Side-chain edits to a minibinder for a bacterial Se/S carrier protein-like domain

The target was a bacterial Se/S carrier protein-like domain-containing protein, possibly just one domain of it, with this sequence: MTDNTAAGQFTYIFAGSVPLNIKIHSMLEAELDFVTLDPAPEWVTRDCAVVVKIKKRDLGRAKKILKNLNISNIEYFA

The starting binder was a 70-residue miniprotein: NSIYELSERKYDWLVRQAFEVLELFKEDGMSDDDIDYYLKLFVRVAMKALGSGDASDEEIAEFVEYVRSQ

Backbone model:
């Protein structure tokens, strides 16, 4: 069964630029079991062609990791 | 489709982003192997986002080598 309605399962992250998003992907991948780089979903649109996707249950840990790296202007989307 | 079949605007955007990723990771001291890995990953996903479908692994590698050689 494929479930695309998992609004409560995933959070998408955008850090204001493609290079920073790739950096975030690399850093979260070292700590979390599930981190993917995805084409930006239609509803997340704008100039970001790619976004980082994590499990929603990991959001708190992801925020701690990213805060420790002093990365600002991070947007989180459901 | 191929990377070289992108519109000029999309291709220029892809090249600019790839150079910016490369520059950031070099400043961060990332190994050449890791830089290669993340550039290829970015290009693969970006091609899907640009609506051009999947570029082949060979084409992606050729593009990344071009970017890294500049």
């Amino acid at each position: 069964m494929t479930d695309n309605t998992a609004a409560g399962q995933f959070t998408y992250i955008f850090a204001g630029s493609v290079p920073l998003n790739i950096k975030i992907h690399s850093m979260l991948e070292a700590e979390l079991d599930f981190v993917t780089l995805d084409p930006a979903p239609e509803w997340v649109t704008r100039d970001c062609a790619v976004v980082v996707k994590i499990k929603k249950r990991d959001l708190g840990r992801a925020k701690k990791i990213l805060k420790n790296l002093n990365i600002s202007n991070i947007e989180y989307f459901a | 489709n191929s990377i070289y079949e992108l519109s000029e605007r999309k291709y220029d955007w892809l090249v600019r982003q790839a150079f910016e990723v490369l520059e950031l990771f070099k400043e961060d001291g990332m190994s050449d192997d890791d830089i290669d890995y993340y550039l290829k990953l970015f290009v693969r996903v970006a091609m899907k986002a640009l609506g051009s479908g999947d570029a082949s692994d060979e084409e992606i590698a050729e593009f990344v080598e071009y970017v890294r050689s500049q």

The site on the target had a helical side, comprising Val18, Pro19, Leu20, Ile22, Lys23, His25, Ser26 and Glu29. Beside it lay the strand residues Leu37, Asp38, Pro39 and Val50, and the loop residue Ala49. The binder's first helix lay mainly against target Val18, Pro19, Ile22 and Lys23, while its second reached from the target helix across to the strands.

All structures were computed, and every effect came from comparing predicted interfaces, with nothing measured. Each design was made from, and judged against, the best one so far, called the working design. Edits always refer to the binder.

The first design carried p.Gln17Glu and came out level with the starting binder in the prediction. Binder Gln17, in the first helix, packed against target Val18, and glutamate did the same. The two side chains are nearly identical in shape, so the contact probably survived because it did not depend on the amide. The edit was not kept.

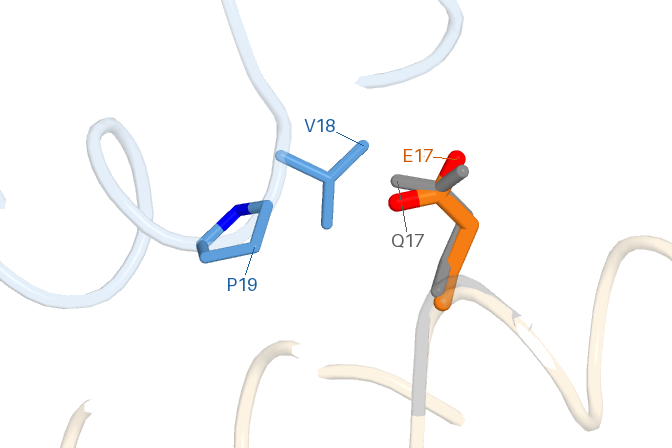
The p.Gln17Glu edit near target Val18 and Pro19, with the old side chain in gray, the new one in orange and target residues in blue. Dashes in these pictures mark polar contacts in a single prediction; the text follows the consensus of the predictions, so the two can differ.

Together, p.Val21Pro and p.Leu24Glu were predicted to destabilize the complex severely. In the first helix, binder Val21 had rested on target Pro19 and Ile22, and binder Leu24 on target Pro19 and Lys23. The edited binder could not be placed with confidence, leaving no new contacts to interpret. Proline disrupts a helix's backbone hydrogen bonding, and glutamate puts charge where a hydrocarbon had packed. Either could have been responsible, and both were discarded.

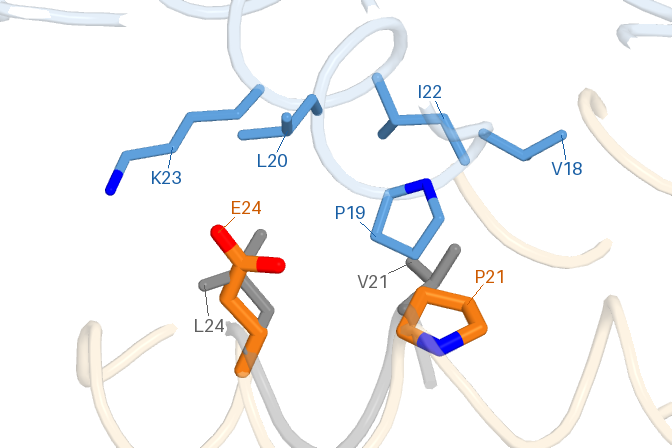
The p.Val21Pro and p.Leu24Glu edits, with target Val18, Pro19, Leu20, Ile22 and Lys23.

The edit p.Ala46Glu, in the second helix, was expected to reduce affinity and was dropped. Binder Ala46 had only grazed target Val50. Glutamate brushed target Ala49 and Val50, while binder Trp13 lost its packing on target Ala49. A longer, charged side chain may have fitted poorly beside this nonpolar patch and disturbed its neighbors. A residue with little contact of its own is not necessarily free to change.

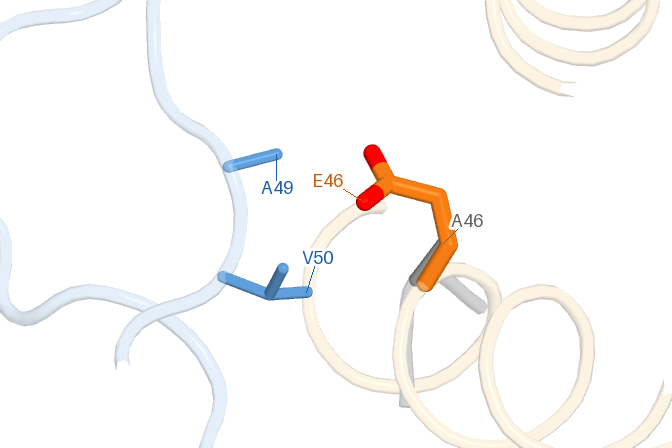
The p.Ala46Glu edit beside target Ala49 and Val50.

A design combining p.Gln17Phe and p.Val21Ala came out far behind in the prediction. Binder Gln17 had lain against target Val18, and binder Val21 against target Pro19 and Ile22, but the new design had no reliable docked arrangement. The aromatic ring might have crowded the interface, or alanine might have left a gap. Their effects could not be separated, and neither was retained.

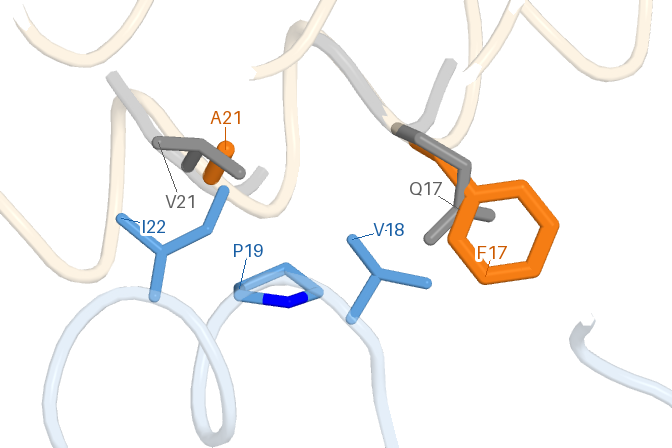
The p.Gln17Phe and p.Val21Ala edits, with target Val18, Pro19 and Ile22.

With p.Asp28Ser, the complex was predicted to become less stable. Binder Asp28, in the first helix, had formed a salt bridge with target Lys23, whereas serine made no lasting contact with the target. Serine is shorter and uncharged, so the lost charge pairing was the likeliest explanation. The aspartate stayed.

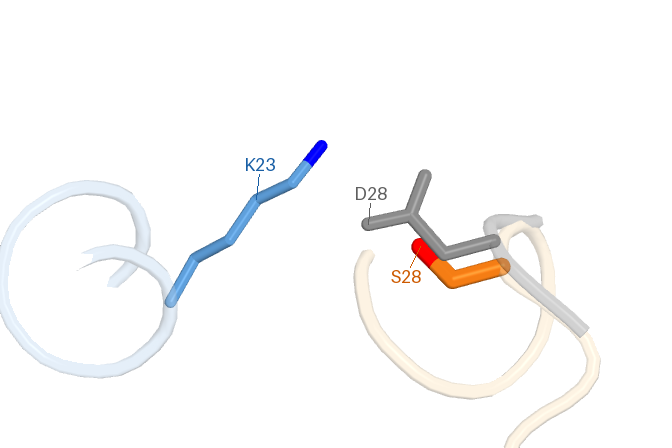
The p.Asp28Ser edit opposite target Lys23.

Expected affinity was essentially unchanged by p.Leu41Lys. In the second helix, binder Leu41 had packed on target Leu37, and lysine instead formed a salt bridge with target Glu29. Binder Tyr37 gained a hydrogen bond to that same glutamate, and binder Tyr38 began packing on target His25 but lost target Ile22. The gains and losses apparently cancelled, a reminder that a new salt bridge need not be a net benefit. The starting binder remained the working design.

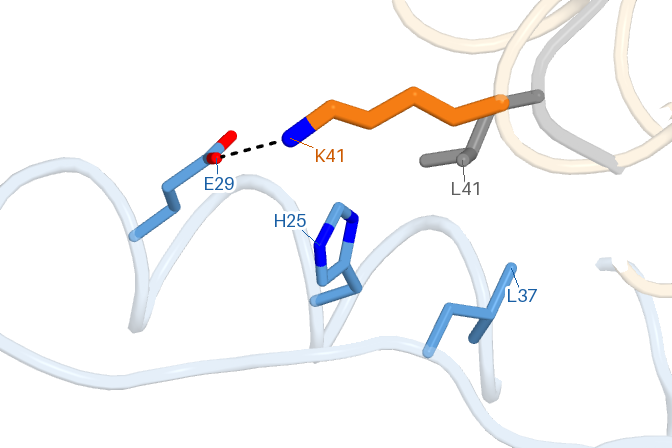
The p.Leu41Lys edit among target His25, Glu29 and Leu37.

The edit p.Val21Ile was expected to enhance affinity. Binder Ile21 packed on target Pro19 and Ile22, just as valine had, so the benefit did not come from new partners. Isoleucine keeps valine's branch next to the backbone and adds one carbon, which plausibly filled the space against these nonpolar residues more completely. This became the working design.

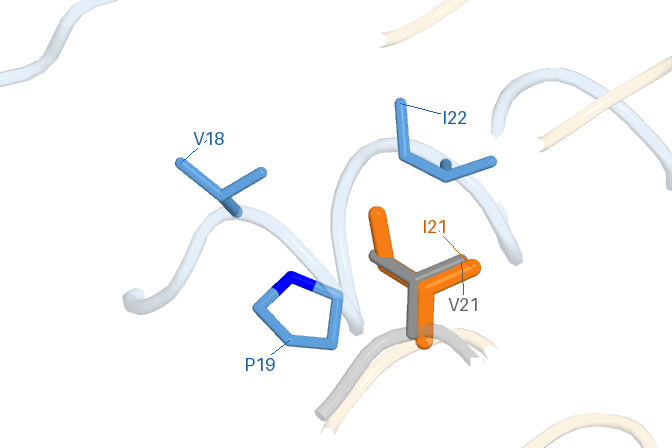
The p.Val21Ile edit, with target Val18, Pro19 and Ile22.

On that background, p.Tyr37His came out about even in the prediction. Binder Tyr37, in the second helix, had made only glancing contact with target Glu29, and histidine had no steady partner on the target. There seemed to be little to lose at this position in this design, and the tyrosine was left in place.

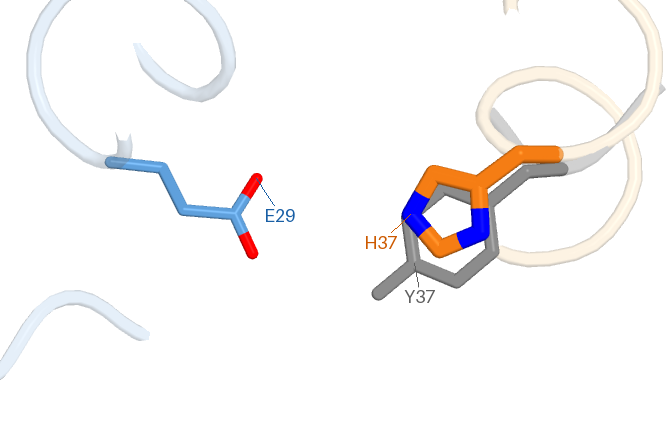
The p.Tyr37His edit near target Glu29.

The predicted stability of the complex hardly moved with p.Glu20Gly. Binder Glu20, in the first helix, had packed on target Pro19, which glycine only skimmed. Meanwhile binder Leu24 gained packing on target Leu20. Either the glutamate's contact mattered little or the leucine compensated for it. The edit was not adopted from this design.

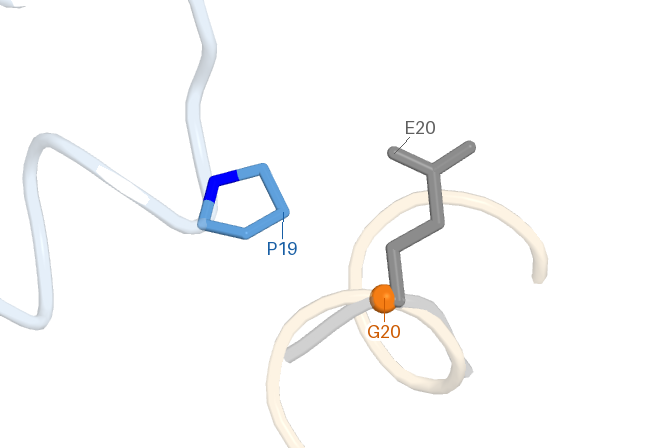
The p.Glu20Gly edit next to target Pro19.

Pairing p.Met30Phe with p.Leu41Met left expected affinity much as it was. Binder Met30, in a loop, had scarcely reached target Ser26, and phenylalanine packed against it. Binder Met41 kept the leucine's contact with target Leu37 and extended to target Ile22 and His25. The broader contact did not translate into a predicted gain, for reasons the structures did not reveal. Neither edit was carried forward.

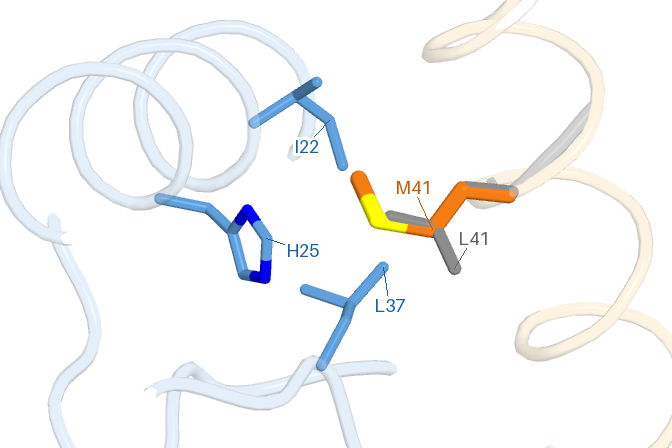
The p.Leu41Met edit, with target Ile22, His25 and Leu37.

The design with p.Ala49Ile fell behind the working design in the prediction. Binder Ala49, in the second helix, had nestled against target Pro39 and target Ala49. Isoleucine still met target Pro39 but exchanged target Ala49 for target Cys48. This suggested a close approach that suited a methyl group, with a bulkier side chain forced to sit differently. Alanine was retained.

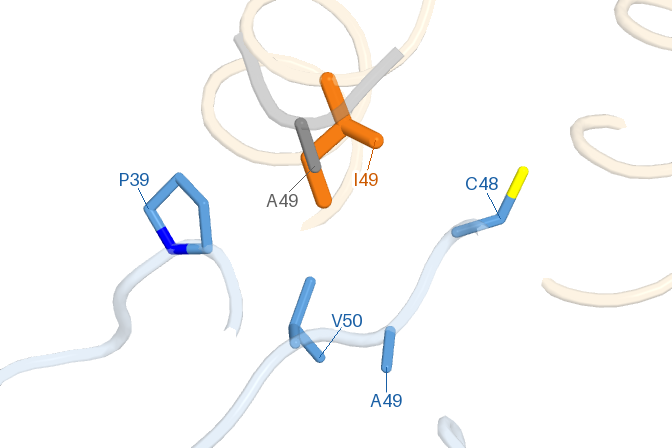
The p.Ala49Ile edit, with target Pro39, Cys48, Ala49 and Val50.

Made jointly, p.Phe42Met and p.Val45Gln were expected to reduce affinity. In the second helix, binder Met42 packed on target Val18 and Ile22, as phenylalanine had. Binder Val45 had lain across target Leu37, Asp38, Pro39 and Val50. Glutamine kept only target Leu37, adding a hydrogen bond to its backbone. Lost packing on the strands was a plausible cause, although removing the aromatic ring could also have contributed. Both edits were set aside.

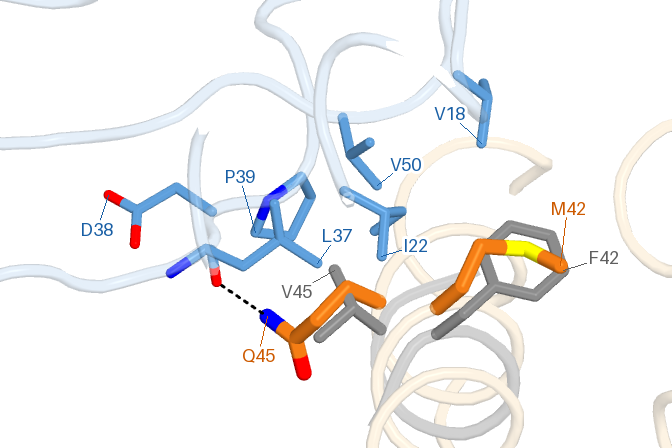
The p.Phe42Met and p.Val45Gln edits, with target Val18, Ile22, Leu37, Asp38, Pro39 and Val50.

On its own, p.Val45Arg was predicted to destabilize the complex greatly. Like glutamine, arginine held on to target Leu37 while giving up the valine's contacts with target Asp38, Pro39 and Val50. It formed no salt bridge, despite the nearby aspartate. This largely nonpolar patch appeared to suit a compact hydrophobic side chain much better than a long, charged one, and valine stayed.

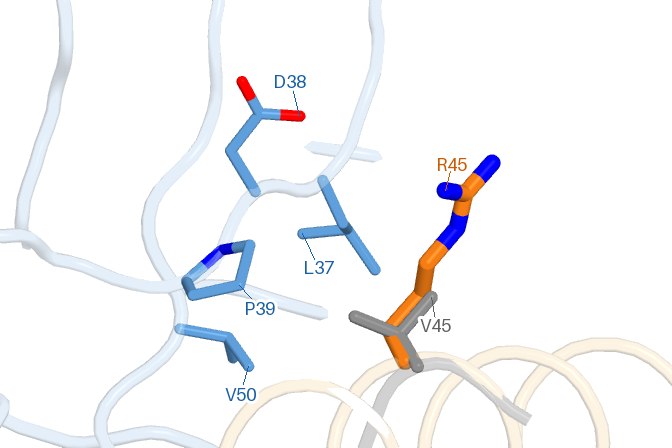
The p.Val45Arg edit over target Leu37, Asp38, Pro39 and Val50.

A large drop in affinity was expected for p.Ile21Met combined with p.Ala49Phe. Binder Ile21 had packed on target Pro19 and Ile22, and binder Ala49 on target Pro39 and Ala49. With both replaced, the model found no convincing placement for the binder. Crowding by phenylalanine would agree with the earlier isoleucine result at position 49, but the flexible, unbranched methionine might also have fitted poorly. The pair was rejected.

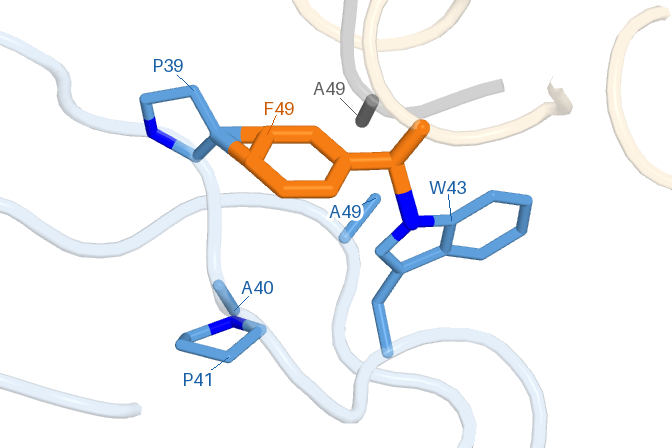
The p.Ala49Phe edit, with target Pro39, Ala40, Pro41, Trp43 and Ala49.

The edit p.Phe25Ile came out behind in the prediction. Binder Phe25, in the first helix, had covered target Ile22 and Lys23, whereas isoleucine only just reached target Ile22. Binder Gln17 also lost target Val18, and binder Phe42 lost target Ile22. New contacts arose from binder Leu24, Asp28 and Tyr37 to target Leu20, Lys23 and Glu29, respectively, but did not make up the difference. The ring's reach probably helped seat the surrounding interface, and phenylalanine was kept.

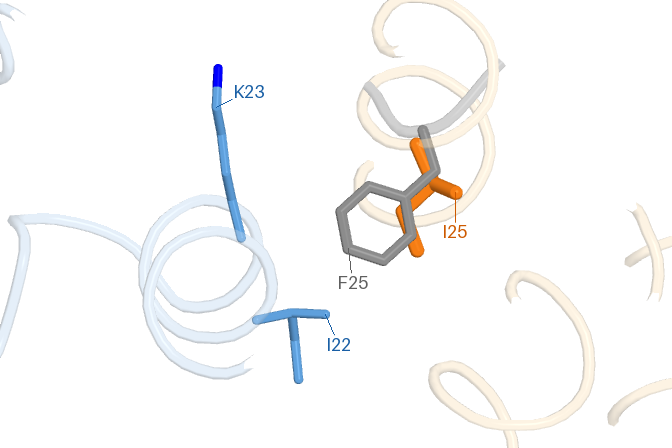
The p.Phe25Ile edit facing target Ile22 and Lys23.

No appreciable change in stability was predicted for p.Glu20Asn. Binder Asn20 packed on target Pro19 as glutamate had. Taken with the glycine result, this suggested that neither length nor negative charge was needed at this position. The working design did not change.

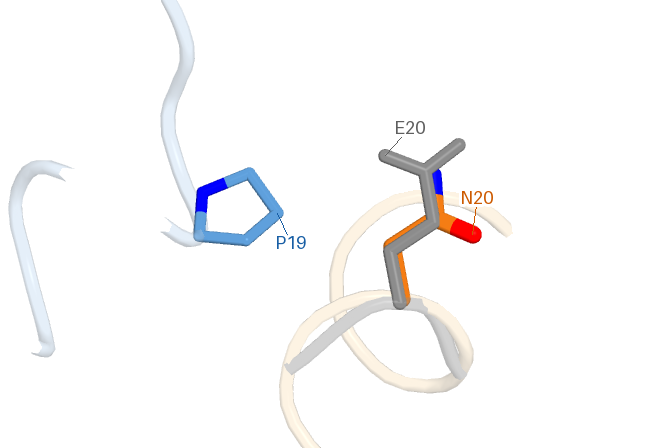
The p.Glu20Asn edit beside target Pro19.

The combination of p.Glu20Gly and p.Tyr38Glu was predicted to stabilize the complex. Binder Gly20 again only skimmed target Pro19, where glutamate had packed. In the second helix, binder Tyr38 had packed on target Ile22 and Ser26 and hydrogen-bonded to target Glu29. Binder Glu38 preserved that packing and hydrogen-bonded to target His25 instead, though its negative charge lay close to target Glu29. Binder Tyr37 now packed on and hydrogen-bonded to target Glu29, and binder Leu41 gained packing on target His25.

Because p.Glu20Gly alone had made little difference on the same background, the gain pointed to p.Tyr38Glu, although it might have needed the glycine. The new interactions around target His25 and Glu29 presumably outweighed any repulsion between the glutamates. Both edits were carried forward.

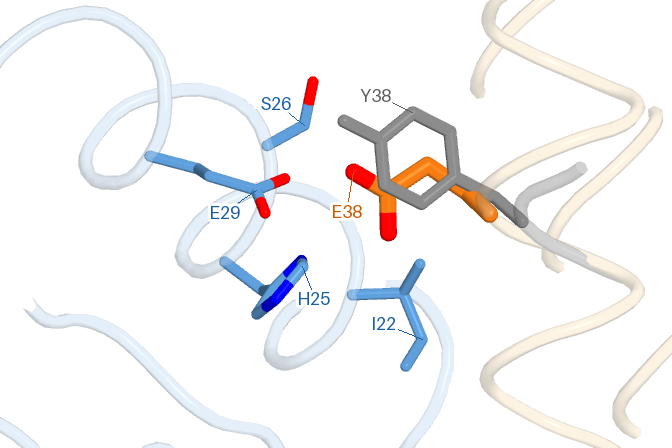
The p.Tyr38Glu edit, with target Ile22, His25, Ser26 and Glu29.

The best design overall therefore carried p.Glu20Gly, p.Val21Ile and p.Tyr38Glu. It came out ahead of the starting binder in the prediction, with a confidently modelled interface and this sequence: NSIYELSERKYDWLVRQAFGILELFKEDGMSDDDIDYELKLFVRVAMKALGSGDASDEEIAEFVEYVRSQ

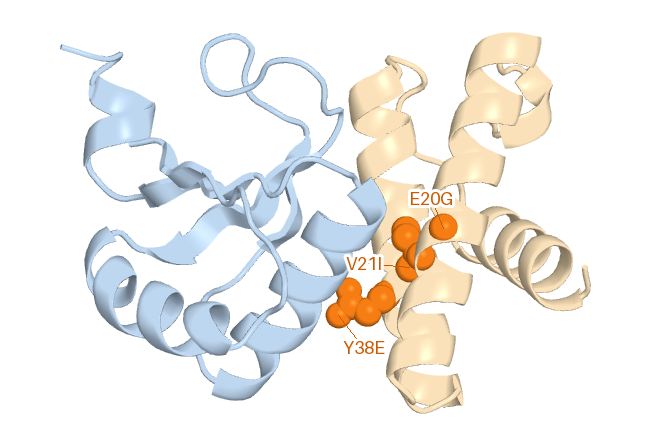
The whole final complex, with the target in pale blue, the binder in pale orange and the side chains that differ from the start as orange spheres.

For this target, the predictions favored closely fitted nonpolar packing with polar interactions alongside it. Against target Pro19, Ile22 and Lys23, they favored isoleucine at binder position 21 and an aromatic ring at 25. Against the strands and loop, they favored a compact hydrophobic residue at 45 and a small one at 49, with alanine preferred over glutamate at 46. Binder Trp13, Leu24 and Phe42 supplied further packing, though none was edited alone.

Among the polar contacts, the predictions favored an acid at binder position 28 for target Lys23. They also favored the arrangement in which binder Glu38 met target His25 and binder Tyr37 met target Glu29, seen with glycine at 20. Binder positions 20 and 41 tolerated varied side chains, and 17 accepted glutamate. The changes to avoid, on these predictions, were long polar or charged side chains at 45 and 46, added bulk at 49, and loss of either the ring at 25 or the charge at 28.